# Editing a nanobody against the transcriptional regulator tfdS

The target was the HTH-type transcriptional regulator tfdS from Lachnospiraceae.

Target sequence: MTLQQLKYVVTVAETGTITNAAKKLYISQPSLTNAIHELEKEMNIVIFQRTNKGIVLSREGEDFLEYARQVLEQAAILEDKYKGQDGGRTQFFLLFRGDFFTFGEKEKYPCERQGNAV

Starting nanobody, numbered sequentially along the chain: EVQLLESGGGLVQAGDSLRLSCAASGRTLSNYNVGWFRQAPGKEREFVAAITGFLGITYYADSVKGRFTISRDNAKNTVYLQMNSLKPEDTAIYYCAAAKVGRGGDPSPPEYYAYWGQGTQVTVSS

All structures and changes in binding described here were computed, and none was measured.

## Trial 1: Y59→F/P107→L

With Y59→F/P107→L, the binder was predicted to hold the target more tightly than the starting design did. In CDR2, binder Y59 had rested against target K24. Lacking the hydroxyl, F59 lay against target T15 and N20 as well. In CDR3, P107 had only grazed target T15, whereas the longer L107 packed against it. The pose shifted, bringing binder I57 onto T15 too.

Better nonpolar coverage of this patch may explain the gain, although neither edit can be credited alone. The pair became part of the baseline, the design on which further edits were made.

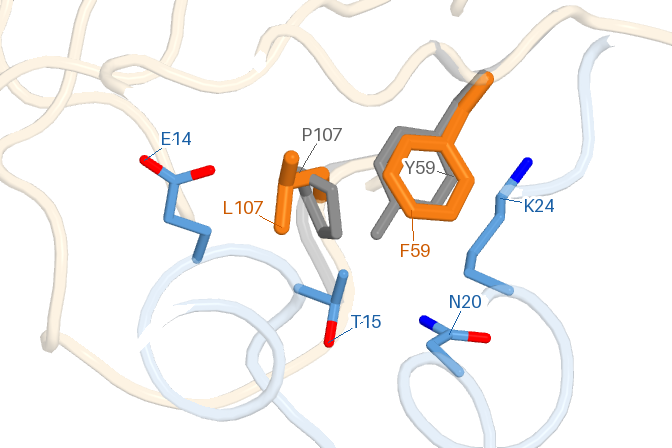
Y59→F/P107→L with the old binder laid onto the new pose, showing old side chains in gray, new ones in orange, and target E14, T15, N20 and K24 in blue. The close-ups each come from a single predicted structure, whose polar contacts are dashed; the description keeps to bonds found in a majority of the models.

## Trial 2: V101→L/G104→S

By prediction, V101→L/G104→S made binding far weaker. Both residues sat in CDR3, where V101 had nestled against target A13 and E14, and G104 had skimmed target G16, K53, I55 and V56.

The variant could not be placed reliably, so its contacts were unknown. Both edits added bulk, and serine allows fewer backbone shapes than glycine, so either might have disturbed a closely fitted loop. The baseline was retained.

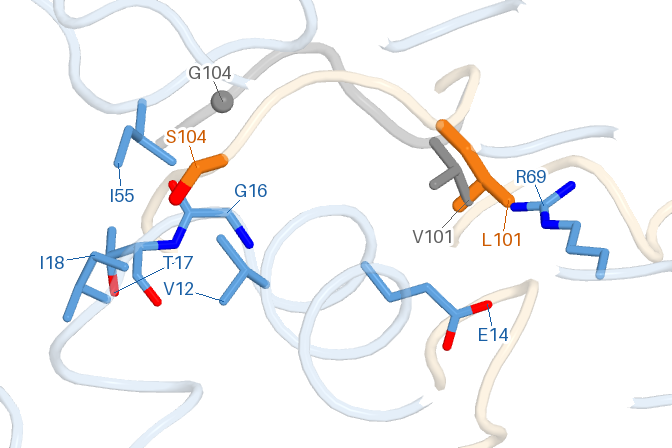
V101→L/G104→S laid onto the earlier design's pose, near target E14, G16, T17 and I55.

## Trial 3: G56→R/Y112→N

Once G56→R/Y112→N was introduced, the modelled interaction strengthened. In CDR2, G56 had made only glancing contact with target E14 and Y109, while R56 reached out to lie against target R97. Arginines can pack together despite their like charge. Binder position 112, in CDR3, had no lasting target contact before or after.

The binder also moved: its D106 gained a hydrogen bond to target N20, while its I57 and L107 lost their packing on target T15. The benefit could have come from the new contact or from this rearrangement, and the edits were not tested separately. Both entered the baseline.

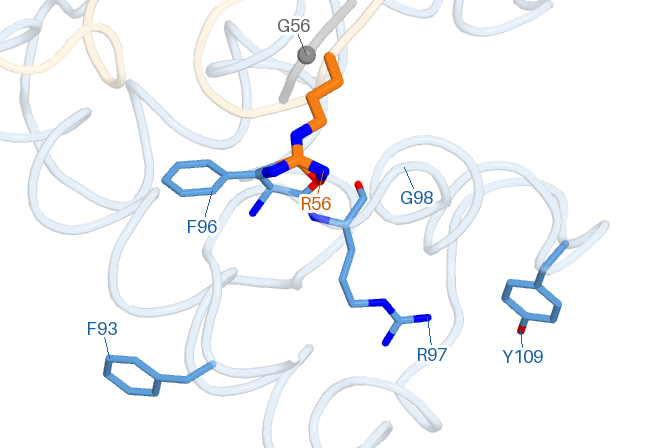
G56→R with target F93, F96, R97, G98 and Y109.

## Trial 4: V101→A/G104→A

The sequence containing V101→A/G104→A was predicted to bind more loosely than the baseline. The shorter A101 kept its contact with target E14 but lost A13, and A104 merely brushed target K53 and V56.

Elsewhere in CDR3, G105 lost its backbone hydrogen bond to target G16, and D106 its bond to target N20. In exchange, D106 packed against target T17 and bonded through its backbone to target K53, while binder R103 formed a salt bridge with target E62. These gains apparently did not make up for the original fit, and neither edit was kept.

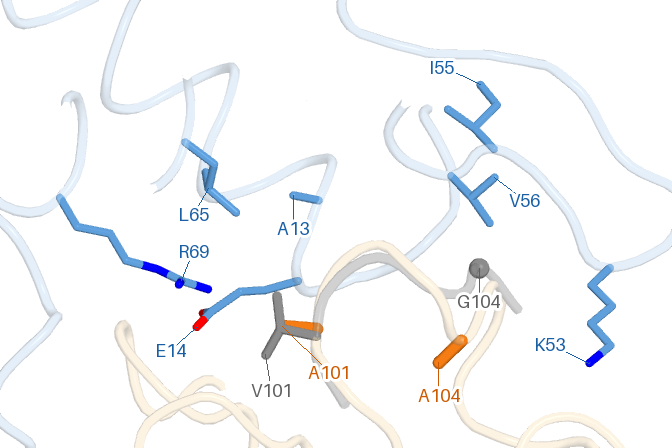
V101→A/G104→A with target A13, E14, K53 and V56.

## Trial 5: G102→K

With G102→K, the binder appeared in the model to bind far less tightly. This CDR3 glycine had formed backbone hydrogen bonds with the backbones of target A13 and L57. In a shifted pose, K102 lost them and made only marginal contact with target L57 and E62.

Such bonds require the main chains to approach closely, and the lysine side chain probably prevented this. The baseline kept G102.

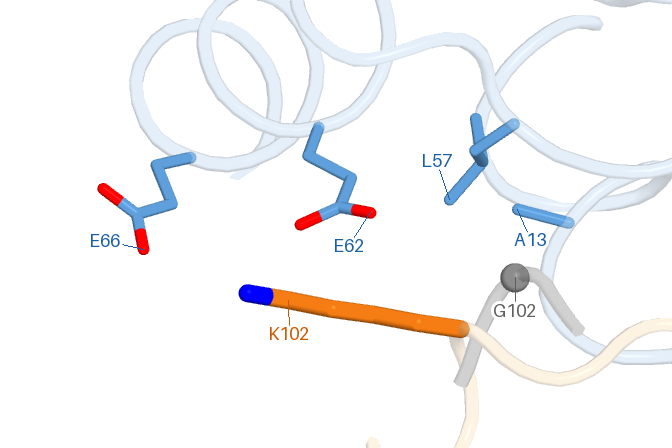
G102→K with target A13, L57, E62 and E66.

## Trial 6: R56→F

On this prediction, R56→F left binding about the same. Binder R56 had lain against target R97, whereas F56 settled against target F100, and neighbouring binder I57 regained its packing on target T15.

A neutral ring served about as well as a charged chain, suggesting that this CDR2 position did not depend on positive charge. R56 stayed in the baseline.

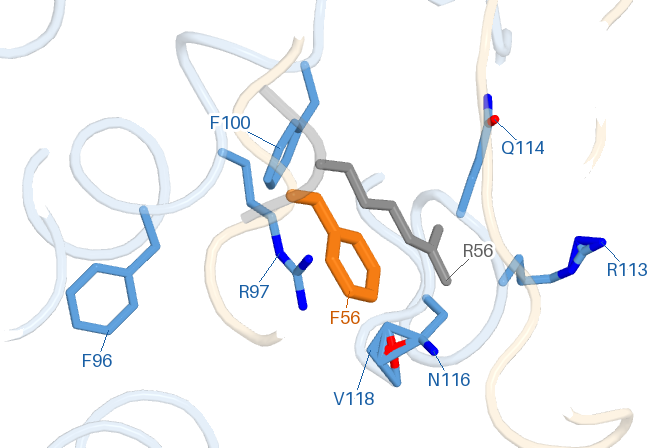
R56→F with target F96, R97, F100 and R113.

## Trial 7: D106→S

Once D106→S was introduced, the computed interaction persisted essentially unaltered. The CDR3 aspartate had hydrogen-bonded to target N20, while the shorter serine only grazed target T15, T17 and N20.

The lost bond may have been worth little because polar groups must give up bonds to water in order to pair. D106 was retained.

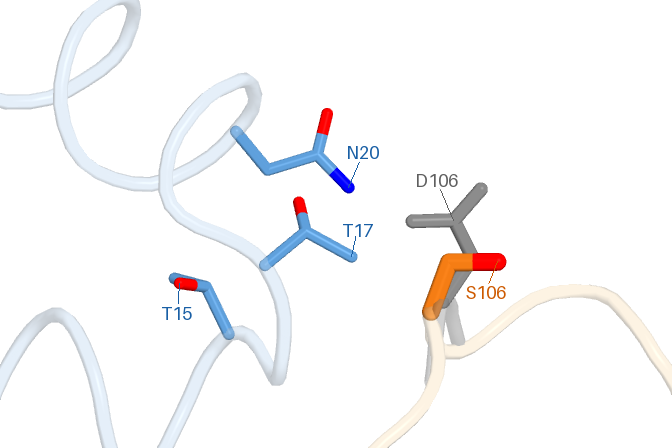
D106→S with target T15, T17 and N20.

## Trial 8: F54→Y

The sequence containing F54→Y bound more loosely in the prediction. In CDR2, F54 had packed against the target's helical residues R69 and L72. Y54 preserved the backbone hydrogen bond to target E14, but the pose changed and its ring lay against target V10, E14, L65 and R69. Binder N31, in CDR1, lost its hydrogen bond to R69.

The added hydroxyl was probably hard to accommodate on a largely nonpolar surface, displacing the ring from L72. The baseline kept F54.

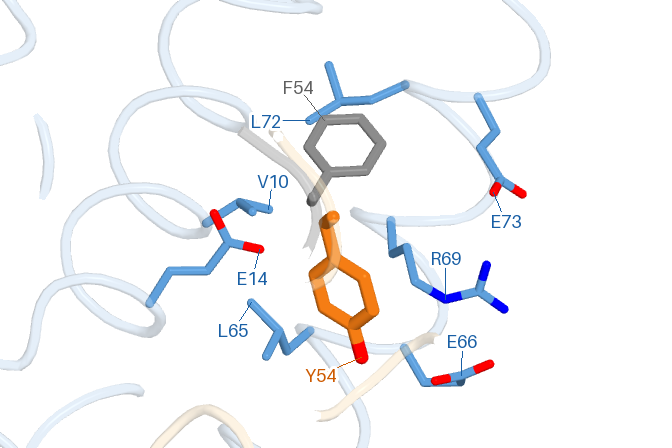
F54→Y with target V10, E14, L65, R69 and L72.

## Trial 9: G53→R

With G53→R, the binder was predicted to hold the target far less tightly. The backbone of this CDR2 glycine had hydrogen-bonded to target E14, and no dependable pose emerged for the variant.

In the baseline geometry, arginine would have brought a positive charge near target R69. Repulsion was therefore a possible cause, though no contacts were available to confirm it. The edit was discarded.

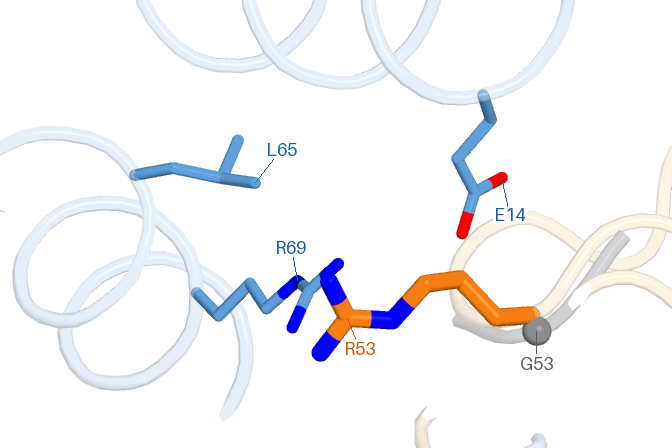
G53→R laid onto the earlier design's pose, near target E14, L65 and R69.

## Trial 10: T52→I

According to the prediction, T52→I made binding much weaker. Binder T52, in CDR2, had both packed against target E14 and hydrogen-bonded to it. The variant's position on the target was uncertain.

Isoleucine is branched like threonine, but larger and without a hydroxyl. It plausibly crowded the glutamate while depriving it of a polar partner. T52 remained in the baseline.

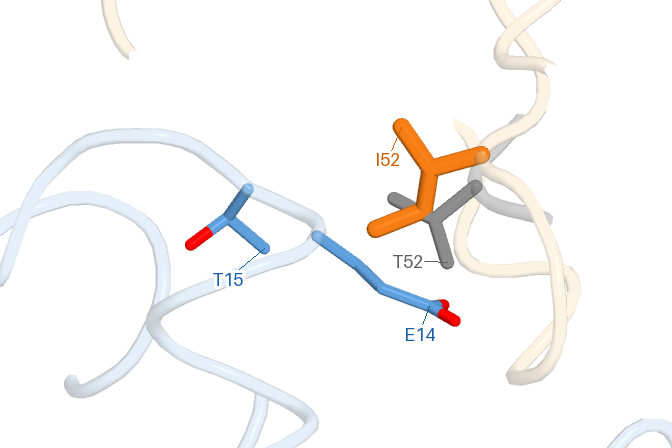
T52→I with target E14 and T15.

## Trial 11: G53→W

Once G53→W was introduced, the predicted interaction strengthened. W53 gave up the glycine's backbone hydrogen bond to target E14 and touched target E14 and R69 only lightly. The binder shifted, and its D106 gained a hydrogen bond to target T17.

The ring's own contacts did not explain the gain, which may have come from the altered pose. Since tryptophan was accepted, arginine's failure here more likely reflected charge or shape than size alone. W53 joined the baseline.

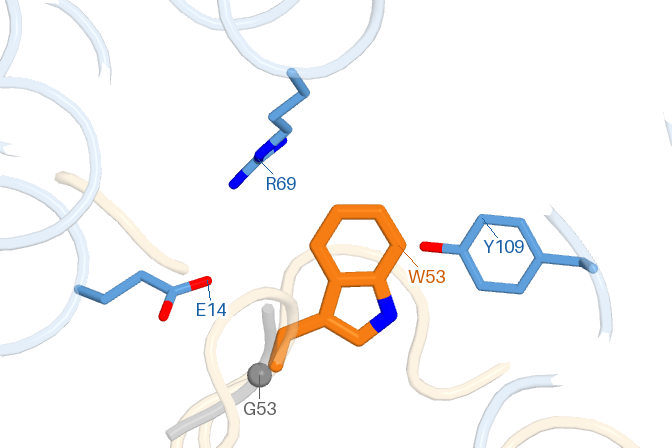
G53→W with target E14, R69 and Y109.

## Trial 12: F59→V/G102→K

The sequence containing F59→V/G102→K was computed to bind far more loosely. Binder F59 had covered target T15, N20 and K24, and binder G102 had paired with the backbones of target A13 and L57. The variant yielded no trustworthy pose.

G102→K had already been very damaging alone and could account for the loss, leaving the effect of the smaller valine unresolved. The baseline was unchanged.

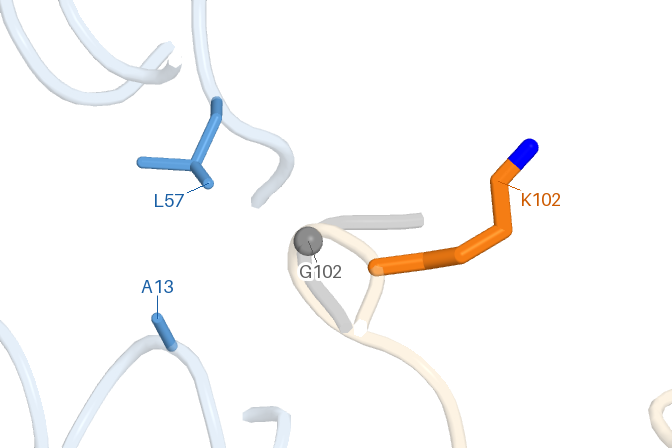
G102→K with target A13 and L57.

## Trial 13: L55→N

With L55→N, the modelled binder held the target much less tightly. In CDR2, L55 had lain across V10, T11 and E14 on a target helix. N55 kept the packing and backbone bond to E14 and added hydrogen bonds to T11 and E14, but no longer packed against V10 or T11. As the pose moved, binder W53 met target L65, and binder N31 lost its bond to target R69.

The new polar bonds were apparently a poor substitute for leucine's hydrophobic fit. L55 was kept.

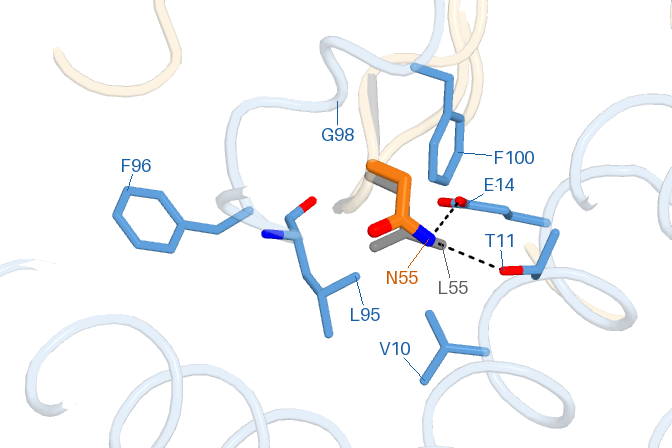
L55→N with target V10, T11, E14 and F96.

## Trial 14: F59→Y/G104→N

On this prediction, F59→Y/G104→N made binding far weaker. The restored tyrosine touched only target K24, giving up T15 and N20, and N104 lost even the light contacts of the glycine. Nearby in CDR3, G105 lost its backbone bond to target G16, and D106 its bond to target T17.

The G16 bond had also vanished in the variant with A104, suggesting that a side chain at binder position 104 distorted the loop. Either edit could have contributed here, and neither was adopted.

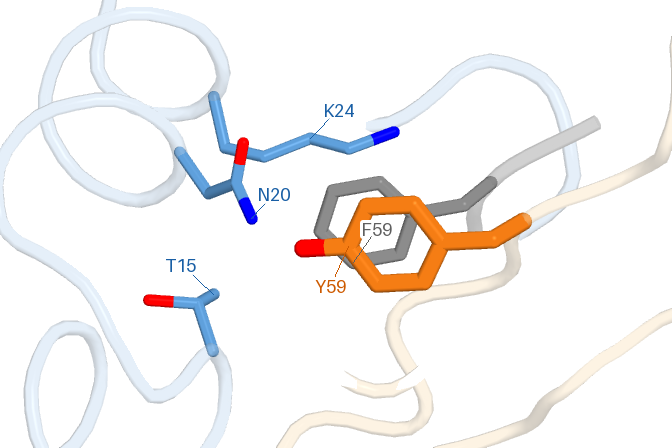
F59→Y with target T15, N20 and K24.

## Trial 15: I57→P/G102→S

Once I57→P/G102→S was introduced, the computed interaction weakened greatly. Binder I57 had rested against target K24, and binder G102 had bonded to the backbones of target A13 and L57. No reliable placement was found for the variant.

Proline may have strained the CDR2 backbone, and even serine may have been too large at position 102, but the effects could not be separated. The baseline stood.

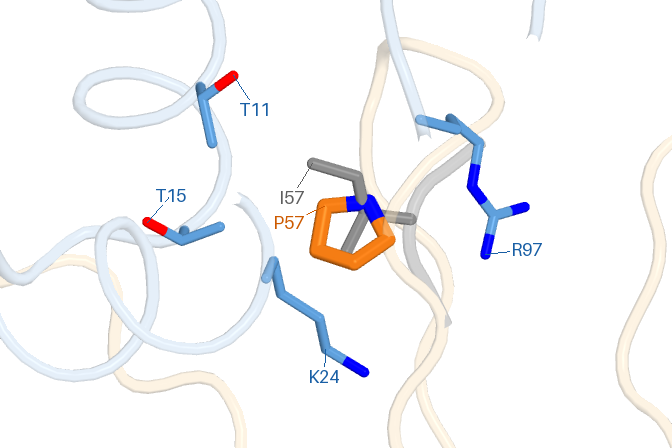
I57→P laid onto the earlier design's pose, near target T11, T15, K24 and R97.

## The resulting design

The best design came from trial 11 and carried G53→W/G56→R/Y59→F/P107→L/Y112→N. It was predicted to bind far better than the starting nanobody, with a confidently modelled interface. In this complex, binder R56 packed against target E107 and formed a salt bridge with it.

Final sequence: EVQLLESGGGLVQAGDSLRLSCAASGRTLSNYNVGWFRQAPGKEREFVAAITWFLRITFYADSVKGRFTISRDNAKNTVYLQMNSLKPEDTAIYYCAAAKVGRGGDLSPPENYAYWGQGTQVTVSS

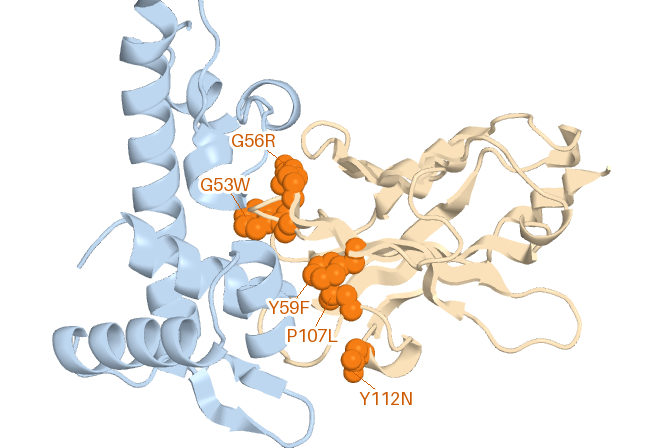
The whole final complex, with the target in pale blue, the binder in pale orange, and side chains that differ from the start as orange spheres.

## What tfdS wants from a binder

The predictions favored a binder built around target E14, which was held by the hydroxyl of binder T52 and the backbones of binder F54 and L55. CDR1 added hydrogen bonds from N33 to the backbone of target E14 and from N31 to target R69. Around this polar centre, nonpolar side chains were preferred: phenylalanine at 54 against target R69 and L72, and leucine at 55 against target V10 and T11. Phenylalanine at 59 seemed to suit target T15, N20 and K24, although it was never tested alone. Binder position 53 favored tryptophan, and position 56 accepted arginine or phenylalanine.

In CDR3, the predictions favored close backbone pairing, through G102 with target A13 and L57 and through G105 with target G16 and K53. V101 and G104 also seemed best preserved, on the evidence of combined edits, while D106 tolerated serine when tested.

The changes to avoid, on these predictions, were lysine and probably other side chains at binder position 102, isoleucine at 52, arginine at 53, and added polarity at 54 or 55. New hydrogen bonds or salt bridges did not rescue variants that gave up the central hydrophobic packing or backbone fit.